# Reading a nanobody interface with a EutQ family protein, mutant by mutant

The target is an ethanolamine utilization EutQ family protein from Pseudomonadota.

Target sequence: MSSKPFQYKKQAIKDSQPSMNVAGVPAWLGDTFISADADKRICAGFFRLEKGNALNYSYDYEEMKIVVEGTFIISDDTGQKVTATVGDVLYFPSGSNIKFETPDHAIGFFCGQRVPL

Starting nanobody sequence: EVQLVESGGGLVQPGGSLTLSCAASGSISGINAMAWYRQAPGKKRELVAGIYRDGRLFYMDSVKGRFTISRDNAKNSVYLQMNSLRAEDTAVYYCAAVTRDVNGGGDEYWGQGTLVTVSS

Structure prediction before any mutation:
């Protein structure tokens, strides 16, 4: 069994992310790295939201997110609502329905157990 | 439902070239990405290359510079051009498609696989 080198992308937070193409919602999301293992999948990258219409998102996979810039206002259909700032960590289990908003802008780094988006 | 059919596998000498094709049919409007995976004997299935609906490409480091993924939207097909083939590229190559809507959710579909053998 041969070892595999790690991979590195300097200052990846500064990369432009593609639009999520949700009409009227100023959201961008892109995978920085995608693991090769088809069974133990990890896709990780950056999510940017700007002030405007909220993003509504239904998770059918497990995802963790840390706020790396700005402020998210995050709520779910169980009635929870939080204001998340830099350093705050969120867990979005499969089956959750999440609303993302921001008073200005926000960037999160995510890691999800899913195929590439 | 999405159906995926791979073709183009075969026996090739080291340093040779081969083109794999994957044709998608069925409910294809929701496909957000298509990708090639491979599984060598005794190894786990691994991602090789993929293409998003918006045209962004991704490659695993082991194939960068040797493999090229492309898409023909009129034929709902993706292609994997494999150049400078090596013995370690020997594997069954699988096509996968991922559906997503804009609010999350979706499914993953797989083809049957096509065998590529790189041997003297």
């Amino acid at each position: 069994m041969s070892s595999k080198p790690f991979q590195y992308k300097k200052q990846a937070i500064k990369d432009s992310q593609p639009s999520m193409n949700v009409a009227g919602v100023p959201a961008w999301l892109g995978d920085t790295f995608i693991s090769a293992d088809a069974d133990k999948r990890i896709c990780a990258g950056f999510f940017r939201l700007e002030k405007g219409n909220a993003l509504n998102y239904s998770y059918d996979y497990e995802e963790m997110k840390i706020v790396v810039e700005g402020t998210f206002i995050i709520s779910d259909d169980t009635g929870q609502k939080v204001t998340a700032t830099v350093g705050d960590v969120l867990y979005f289990p499969s089956g959750s329905n999440i609303k993302f908003e921001t008073p200005d802008h926000a960037i999160g780094f995510f890691c999800g157990q899913r195929v590439p988006l | 439902e999405v159906q995926l059919v791979e073709s183009g596998g075969g026996l090739v000498q080291p340093g040779g070239s081969l083109t794999l094709s994957c044709a998608a049919s069925g409910s294809i409007s929701g496909i957000n990405a298509m990708a090639w995976y491979r599984q060598a004997p005794g190894k786990k299935r691994e991602l090789v290359a993929g293409i998003y609906r918006d045209g962004r490409l991704f490659y695993m480091d082991s194939v960068k510079g040797r493999f090229t993924i492309s898409r023909d939207n009129a034929k709902n097909s993706v292609y994997l051009q494999m150049n400078s083939l090596r013995a370690e590229d020997t594997a069954v190559y699988y096509c996968a498609a991922v559906t997503r809507d804009v609010n999350g959710g979706g499914d993953e579909y797989w083809g049957q696989g096509t065998l590529v053998t790189v041997s003297s």

All the structures and binding outcomes here come from computation, and none has been measured.

## 1. R56N and V102F

The mutant carrying R56N and V102F comes out behind the starting design in the prediction. Originally, the binder's Arg56 in CDR2 rests against target Pro18, while Val102 in CDR3 only grazes target Val22. The mutant cannot be placed reliably on the target, and neither substitution can be blamed alone. The starting sequence remains the working design.

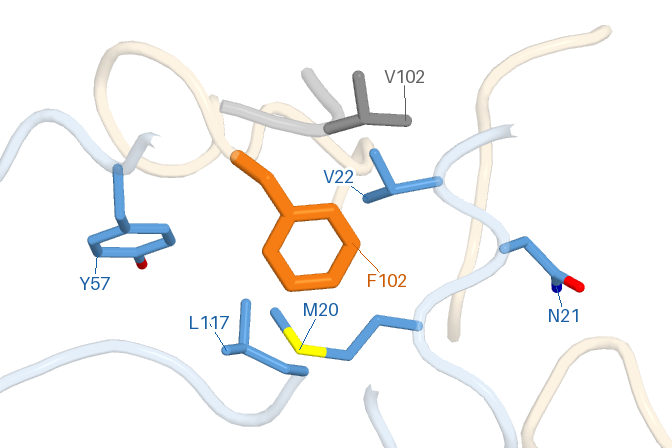
V102F near target Met20, Val22 and Tyr57, with the old side chain in gray, the new one in orange and target residues in blue. Here and below, any dashes link polar atoms that lie close in one sampled model; the text goes by what most predictions agree on, which may be fewer bonds.

## 2. N32M

N32M finishes about level with the working design in the calculation. In CDR1, Asn32 brushes Leu117, the last residue of the target. Methionine also reaches target Met20 and Asn21, but only lightly, so it probably buries too little surface to matter. Asn32 stays.

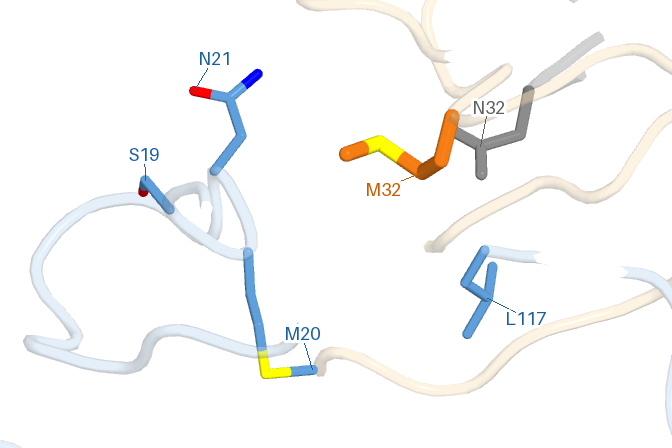
N32M beside target Met20, Asn21 and Leu117.

## 3. Y52W and E108Q

Together, Y52W and E108Q are strongly disfavored by the calculation. Tyr52 in CDR2 hydrogen bonds to target Asp31 and the Leu117 backbone, and lies against Pro116 and Leu117. Glu108 in CDR3 forms a salt bridge with target Arg41 and touches Val115. No dependable pose emerges for the mutant, but losing either the tyrosine hydroxyl or the glutamate charge could be costly.

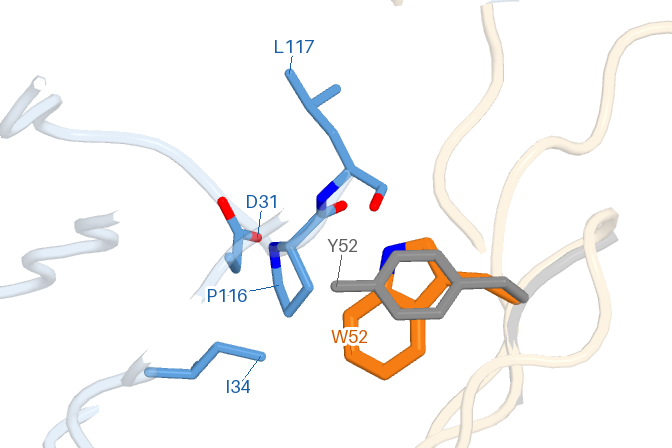
Y52W, laid onto the earlier design's pose, with target Asp31, Ile34, Pro116 and Leu117.

## 4. G104M and E108W

G104M with E108W comes out far behind in the prediction. The binder's Gly104 makes only slight contact with target Tyr57, whereas Glu108 pairs with target Arg41. Tryptophan cannot supply that salt bridge, and methionine may restrict the CDR3 backbone. Both explanations are tentative, since the mutant's position on the target is uncertain.

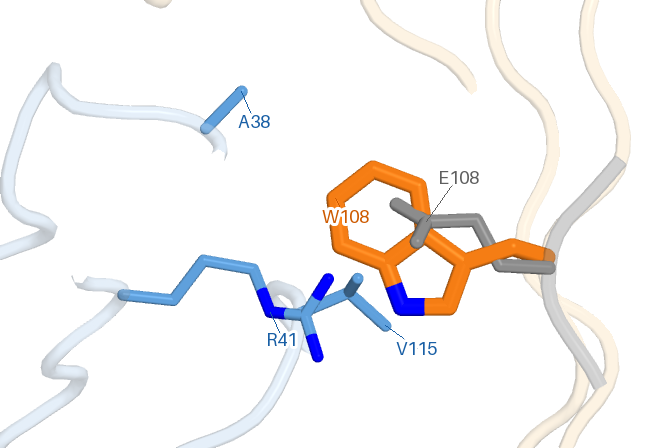
E108W with target Ala38, Arg41 and Val115.

## 5. R56D, V98Y and G106A

The calculation disfavors the combination of R56D, V98Y and G106A. In the working design, Arg56 meets target Pro18, Val98 in CDR3 sits against target Val115, and Gly106 skims target Asp60. The mutant reverses a charge and enlarges two residues, and without a trustworthy structure the cause of the setback stays open.

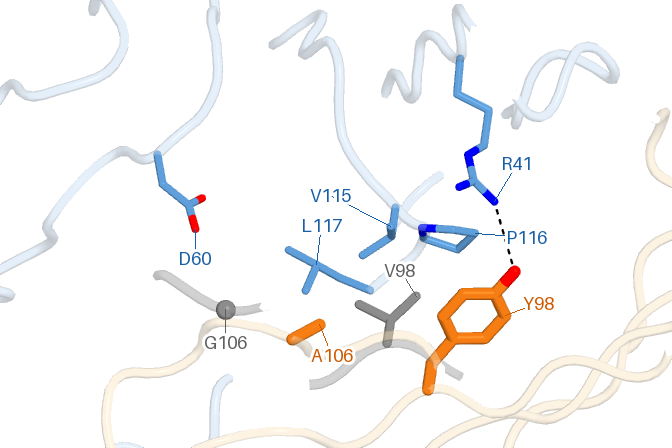
V98Y and G106A near target Arg41, Asp60 and Val115.

## 6. F58Y and V98W

F58Y plus V98W leaves the prediction essentially unchanged. In CDR2, Phe58's packing against target Ile34 gives way to a hydrogen bond from Tyr58 to that residue's backbone. The binder's Trp98 covers target Pro116 as well as Val115, but Tyr52 loses its bond to the target's Leu117 backbone. Gains and losses may cancel, and neither substitution is kept.

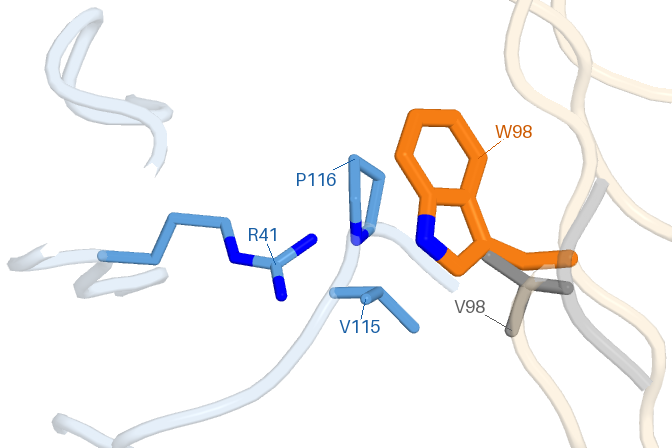
V98W with target Arg41, Val115 and Pro116.

## 7. Y52V, R56L and F58Y

Changing CDR2 with Y52V, R56L and F58Y puts the mutant far behind in the prediction. The original side chains engage target Pro18, Asp31, Ile34, Pro116 and Leu117, while the new contacts cannot be modelled with confidence. Valine has neither the reach nor the hydroxyl of Tyr52. That loss is a plausible cause, as in mutant 3, though neither mutant isolates it.

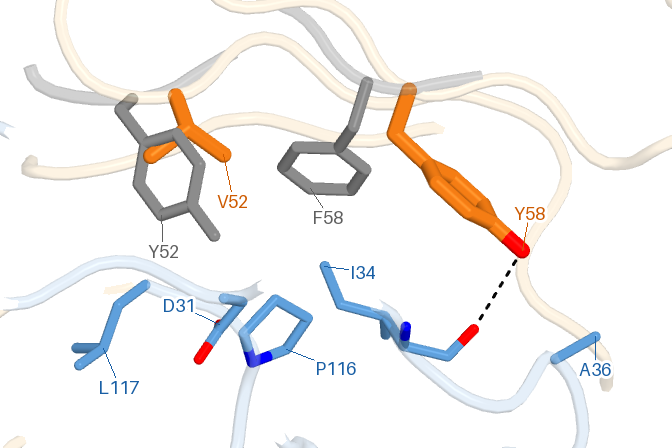
Y52V and F58Y near target Asp31, Ile34, Pro116 and Leu117.

## 8. R56E

On its own, R56E is disfavored by the calculation. Arg56 lies against target Pro18, and with glutamate there the binder finds no convincing placement. Arginine's long side chain may cover the proline ring better, or its positive charge may matter. Either reading fits the earlier mutants carrying Asn, Asp or Leu here, although those contain other changes.

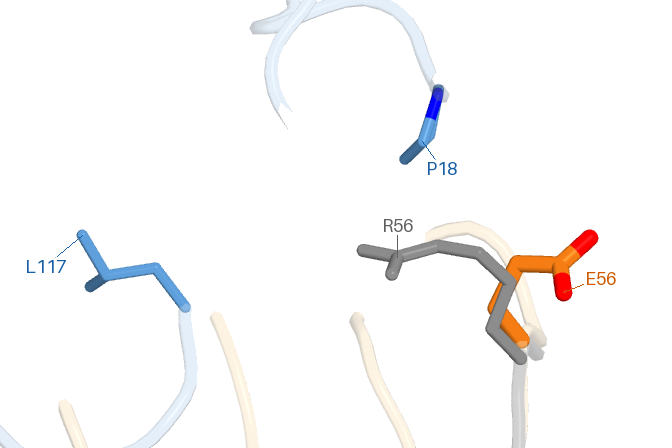
R56E with target Pro18 and Leu117.

## 9. A33V, D101R and N103W

The mutant combining A33V, D101R and N103W comes out ahead in the prediction. Neither Ala33 in CDR1 nor Asp101 in CDR3 has a steady partner on the target. Now Val33 makes hydrophobic contact with target Leu117, and Arg101 forms a salt bridge with target Asp60, offering an opposite charge in place of a like one.

Trp103 leans on target Ser58, and the backbone hydrogen bond to that serine passes from the binder's Asn103 to Gly104. The binder also gains bonds from the Gly105 backbone to target Asp60 and from Asn32 to the target's Leu117 backbone, which Tyr52 releases. The credit cannot be divided, and all three substitutions enter the working design.

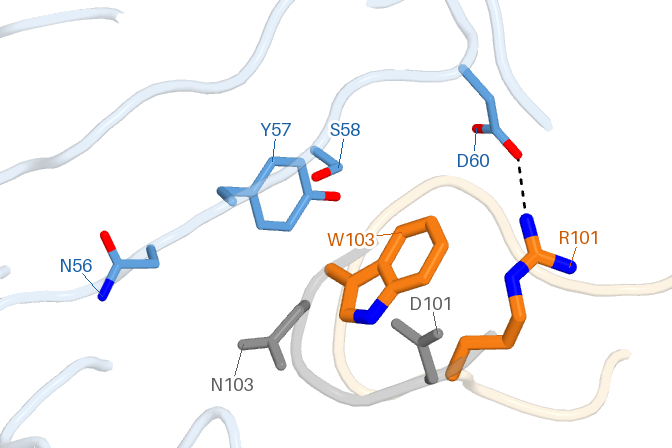
N103W and D101R with target Asn56, Tyr57, Ser58 and Asp60.

## 10. V33L, F58Y and R100Y

Against the new working design, V33L, F58Y and R100Y are together disfavored by the calculation. Binder residue 33 shifts from target Leu117 to Pro116, and Tyr58 keeps only a faint contact with target Ile34. Tyr100 bonds to the backbone of target Met20, which Arg100 merely brushes.

Elsewhere, Tyr52 takes over Asn32's bond to target Leu117 and Val102 meets target Val22, but framework residues Arg45 and Met60 lose their packing against target Ala38 and Ala36. The loop contacts may come at the framework's expense, and the mutant is dropped.

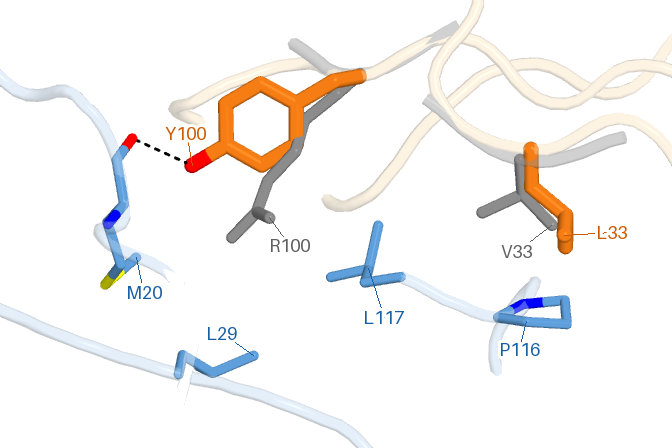
R100Y and V33L near target Met20, Pro116 and Leu117.

## 11. G104L, G106M and E108Q

G104L, G106M and E108Q leave the mutant far behind in the prediction. Met106 gains packing against target Tyr61, Arg114 and Val115, but Leu104 gives up glycine's backbone bonds to target Tyr57 and Ser58. Gln108 holds target Arg41 by a hydrogen bond instead of a salt bridge.

The binder also loses the salt bridges from Arg101 to target Asp60 and from Glu46 to target Lys4, along with Trp103's contact with target Ser58. Extra hydrophobic contact apparently cannot make up for so much lost polar pairing.

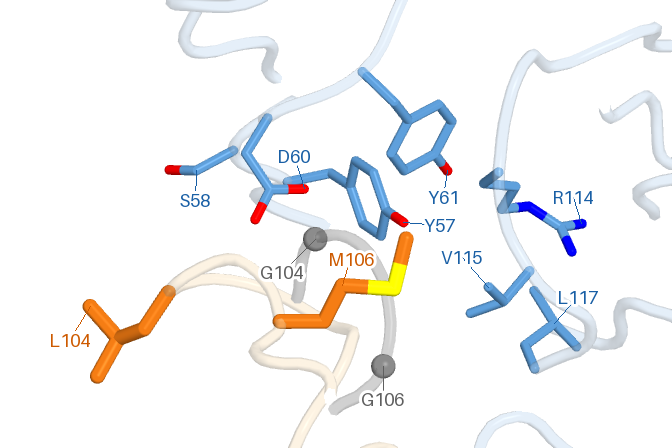
G106M and G104L with target Tyr57, Ser58, Tyr61, Arg114 and Val115.

## 12. G106I

G106I roughly ties with the working design in the calculation. Where glycine only skims target Val115 and Leu117, isoleucine nestles against Tyr61, Arg114 and Leu117 and bonds through its backbone to Asp60. The binder's Trp103 and Gly105 also gain backbone bonds to target Ser58.

In exchange, binder Asn32, Glu46 and Asp61 lose interactions with target Leu117, Lys4 and Gln7, respectively. There seems to be room for bulk here but no net reward, so Gly106 stays.

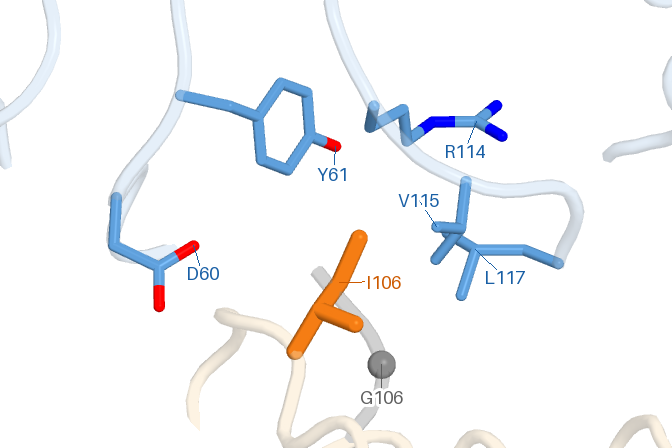
G106I among target Asp60, Tyr61, Arg114 and Leu117.

## 13. E108D

E108D comes out behind in the prediction. Like glutamate, aspartate pairs with target Arg41 and touches Val115, so the local contacts do not explain the result. Farther along CDR3, Trp103 loses its packing against target Ser58 and Gly105 its bond to target Asp60. Reaching Arg41 with a shorter side chain may pull the loop out of position.

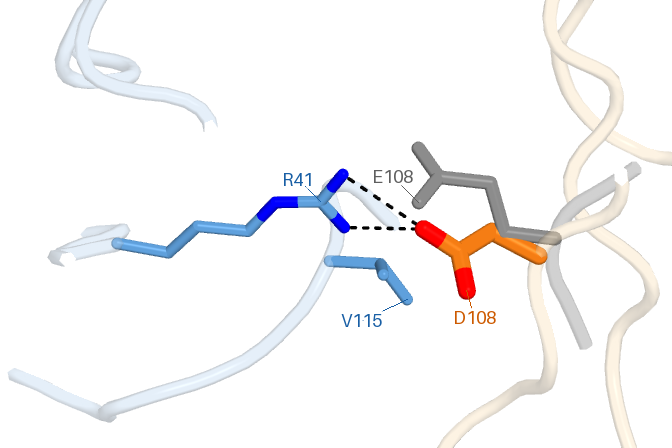
E108D with target Arg41 and Val115.

## 14. V33M, Y52N and E108Q

The calculation disfavors V33M, Y52N and E108Q as a set. Met33 moves from target Leu117 to Pro116, Asn52 gives up tyrosine's contact with Leu117 and only grazes target Pro18, and Gln108 again reduces the salt bridge with target Arg41 to a hydrogen bond.

The binder's Arg56 turns toward target Ser16 and Gln17, leaving Pro18 to binder Asp54. Asn32 loses its bond to target Leu117, and Met60 its contact with target Ala36. A looser hold on the target's tail and the missing charge may both contribute.

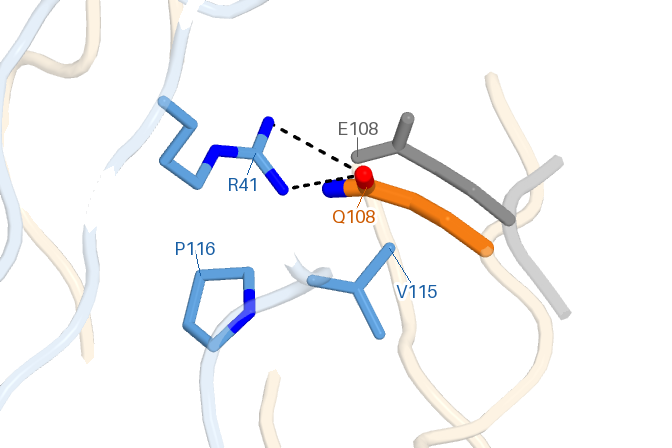
E108Q beside target Arg41, Val115 and Pro116.

## 15. W103G and G106A

W103G with G106A is favored by the calculation. Gly103 replaces tryptophan's packing against target Ser58 with a hydrogen bond between the backbones, while Ala106 only lightly touches target Asp60, Val115 and Leu117. The binder's Gly104, Gly105 and Glu46 lose their links to target Ser58, Asp60 and Lys4, so the contacts alone do not account for the gain. Glycine at 103 may let the loop meet the target strand with less strain. Both substitutions join the working design.

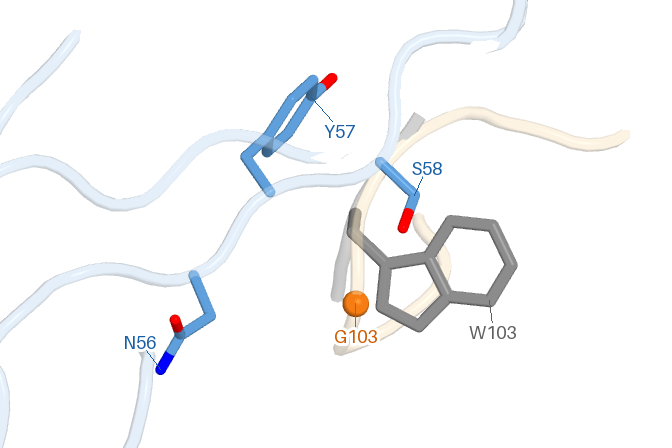
W103G along target Asn56, Tyr57 and Ser58.

## 16. A106G

A106G comes out ahead in the prediction and is kept. Neither residue does more than brush the target near Asp60 and Leu117. The binder's Val33 gains contact with target Pro116 while Tyr52 leaves target Leu117, an exchange that offers no clear explanation. Since isoleucine is tolerated at 106 alongside Trp103, any preference for glycine may depend on the rest of the loop.

This mutant differs from mutant 9 only by W103G, which points to that substitution as the source of the gain in mutant 15.

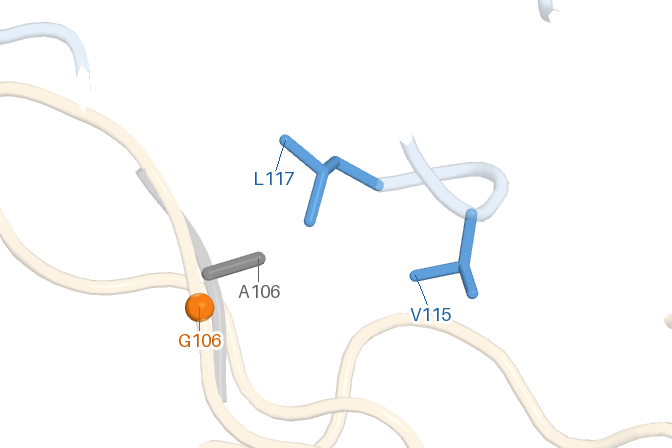
A106G with target Val115 and Leu117.

## The resulting design

Mutant 16 is the best design overall and comes out far ahead of the start in the prediction. Its net substitutions are A33V, D101R and N103G, and its interface is modelled with confidence.

Final sequence: EVQLVESGGGLVQPGGSLTLSCAASGSISGINVMAWYRQAPGKKRELVAGIYRDGRLFYMDSVKGRFTISRDNAKNSVYLQMNSLRAEDTAVYYCAAVTRRVGGGGDEYWGQGTLVTVSS

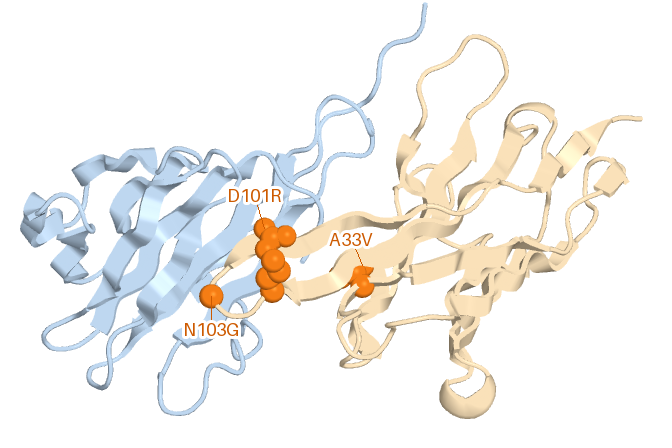
The whole final complex, with the target in pale blue, the binder in pale orange and side chains that differ from the start as orange spheres.

## What this target wants from a binder

The predictions favor hydrophobic cover for the target's tail, Val115 to Leu117. The binder's Val33 and Val98 provide it, while Asn32 and Arg100 hydrogen bond to the Leu117 backbone. Longer side chains at 33 appear only in disfavored combinations.

Charges are best matched with long, oppositely charged side chains: binder Glu108 for target Arg41, and binder Arg101 for target Asp60. Even aspartate falls short at 108, whereas Arg101's contribution is never tested alone. Along the target strand at Tyr57 and Ser58, the calculation favors a glycine-rich CDR3 that bonds through its backbone, with glycine preferred to tryptophan at 103.

The framework carries another part of the modelled interface. Tyr37, Arg45, Leu47 and Met60, helped by Phe58 in CDR2, cover target Ile34, Ala36 and Ala38, with backbone bonds from Arg45 and Leu47. Arg56 in CDR2 rests against target Pro18.

The predictions argue against an acid at binder position 56, against replacing Glu108, and against adding bulk to CDR3 at the cost of its polar contacts. Tyr52 is also safer kept: it has no steady contact in the final model, but every combination that replaces it comes out behind.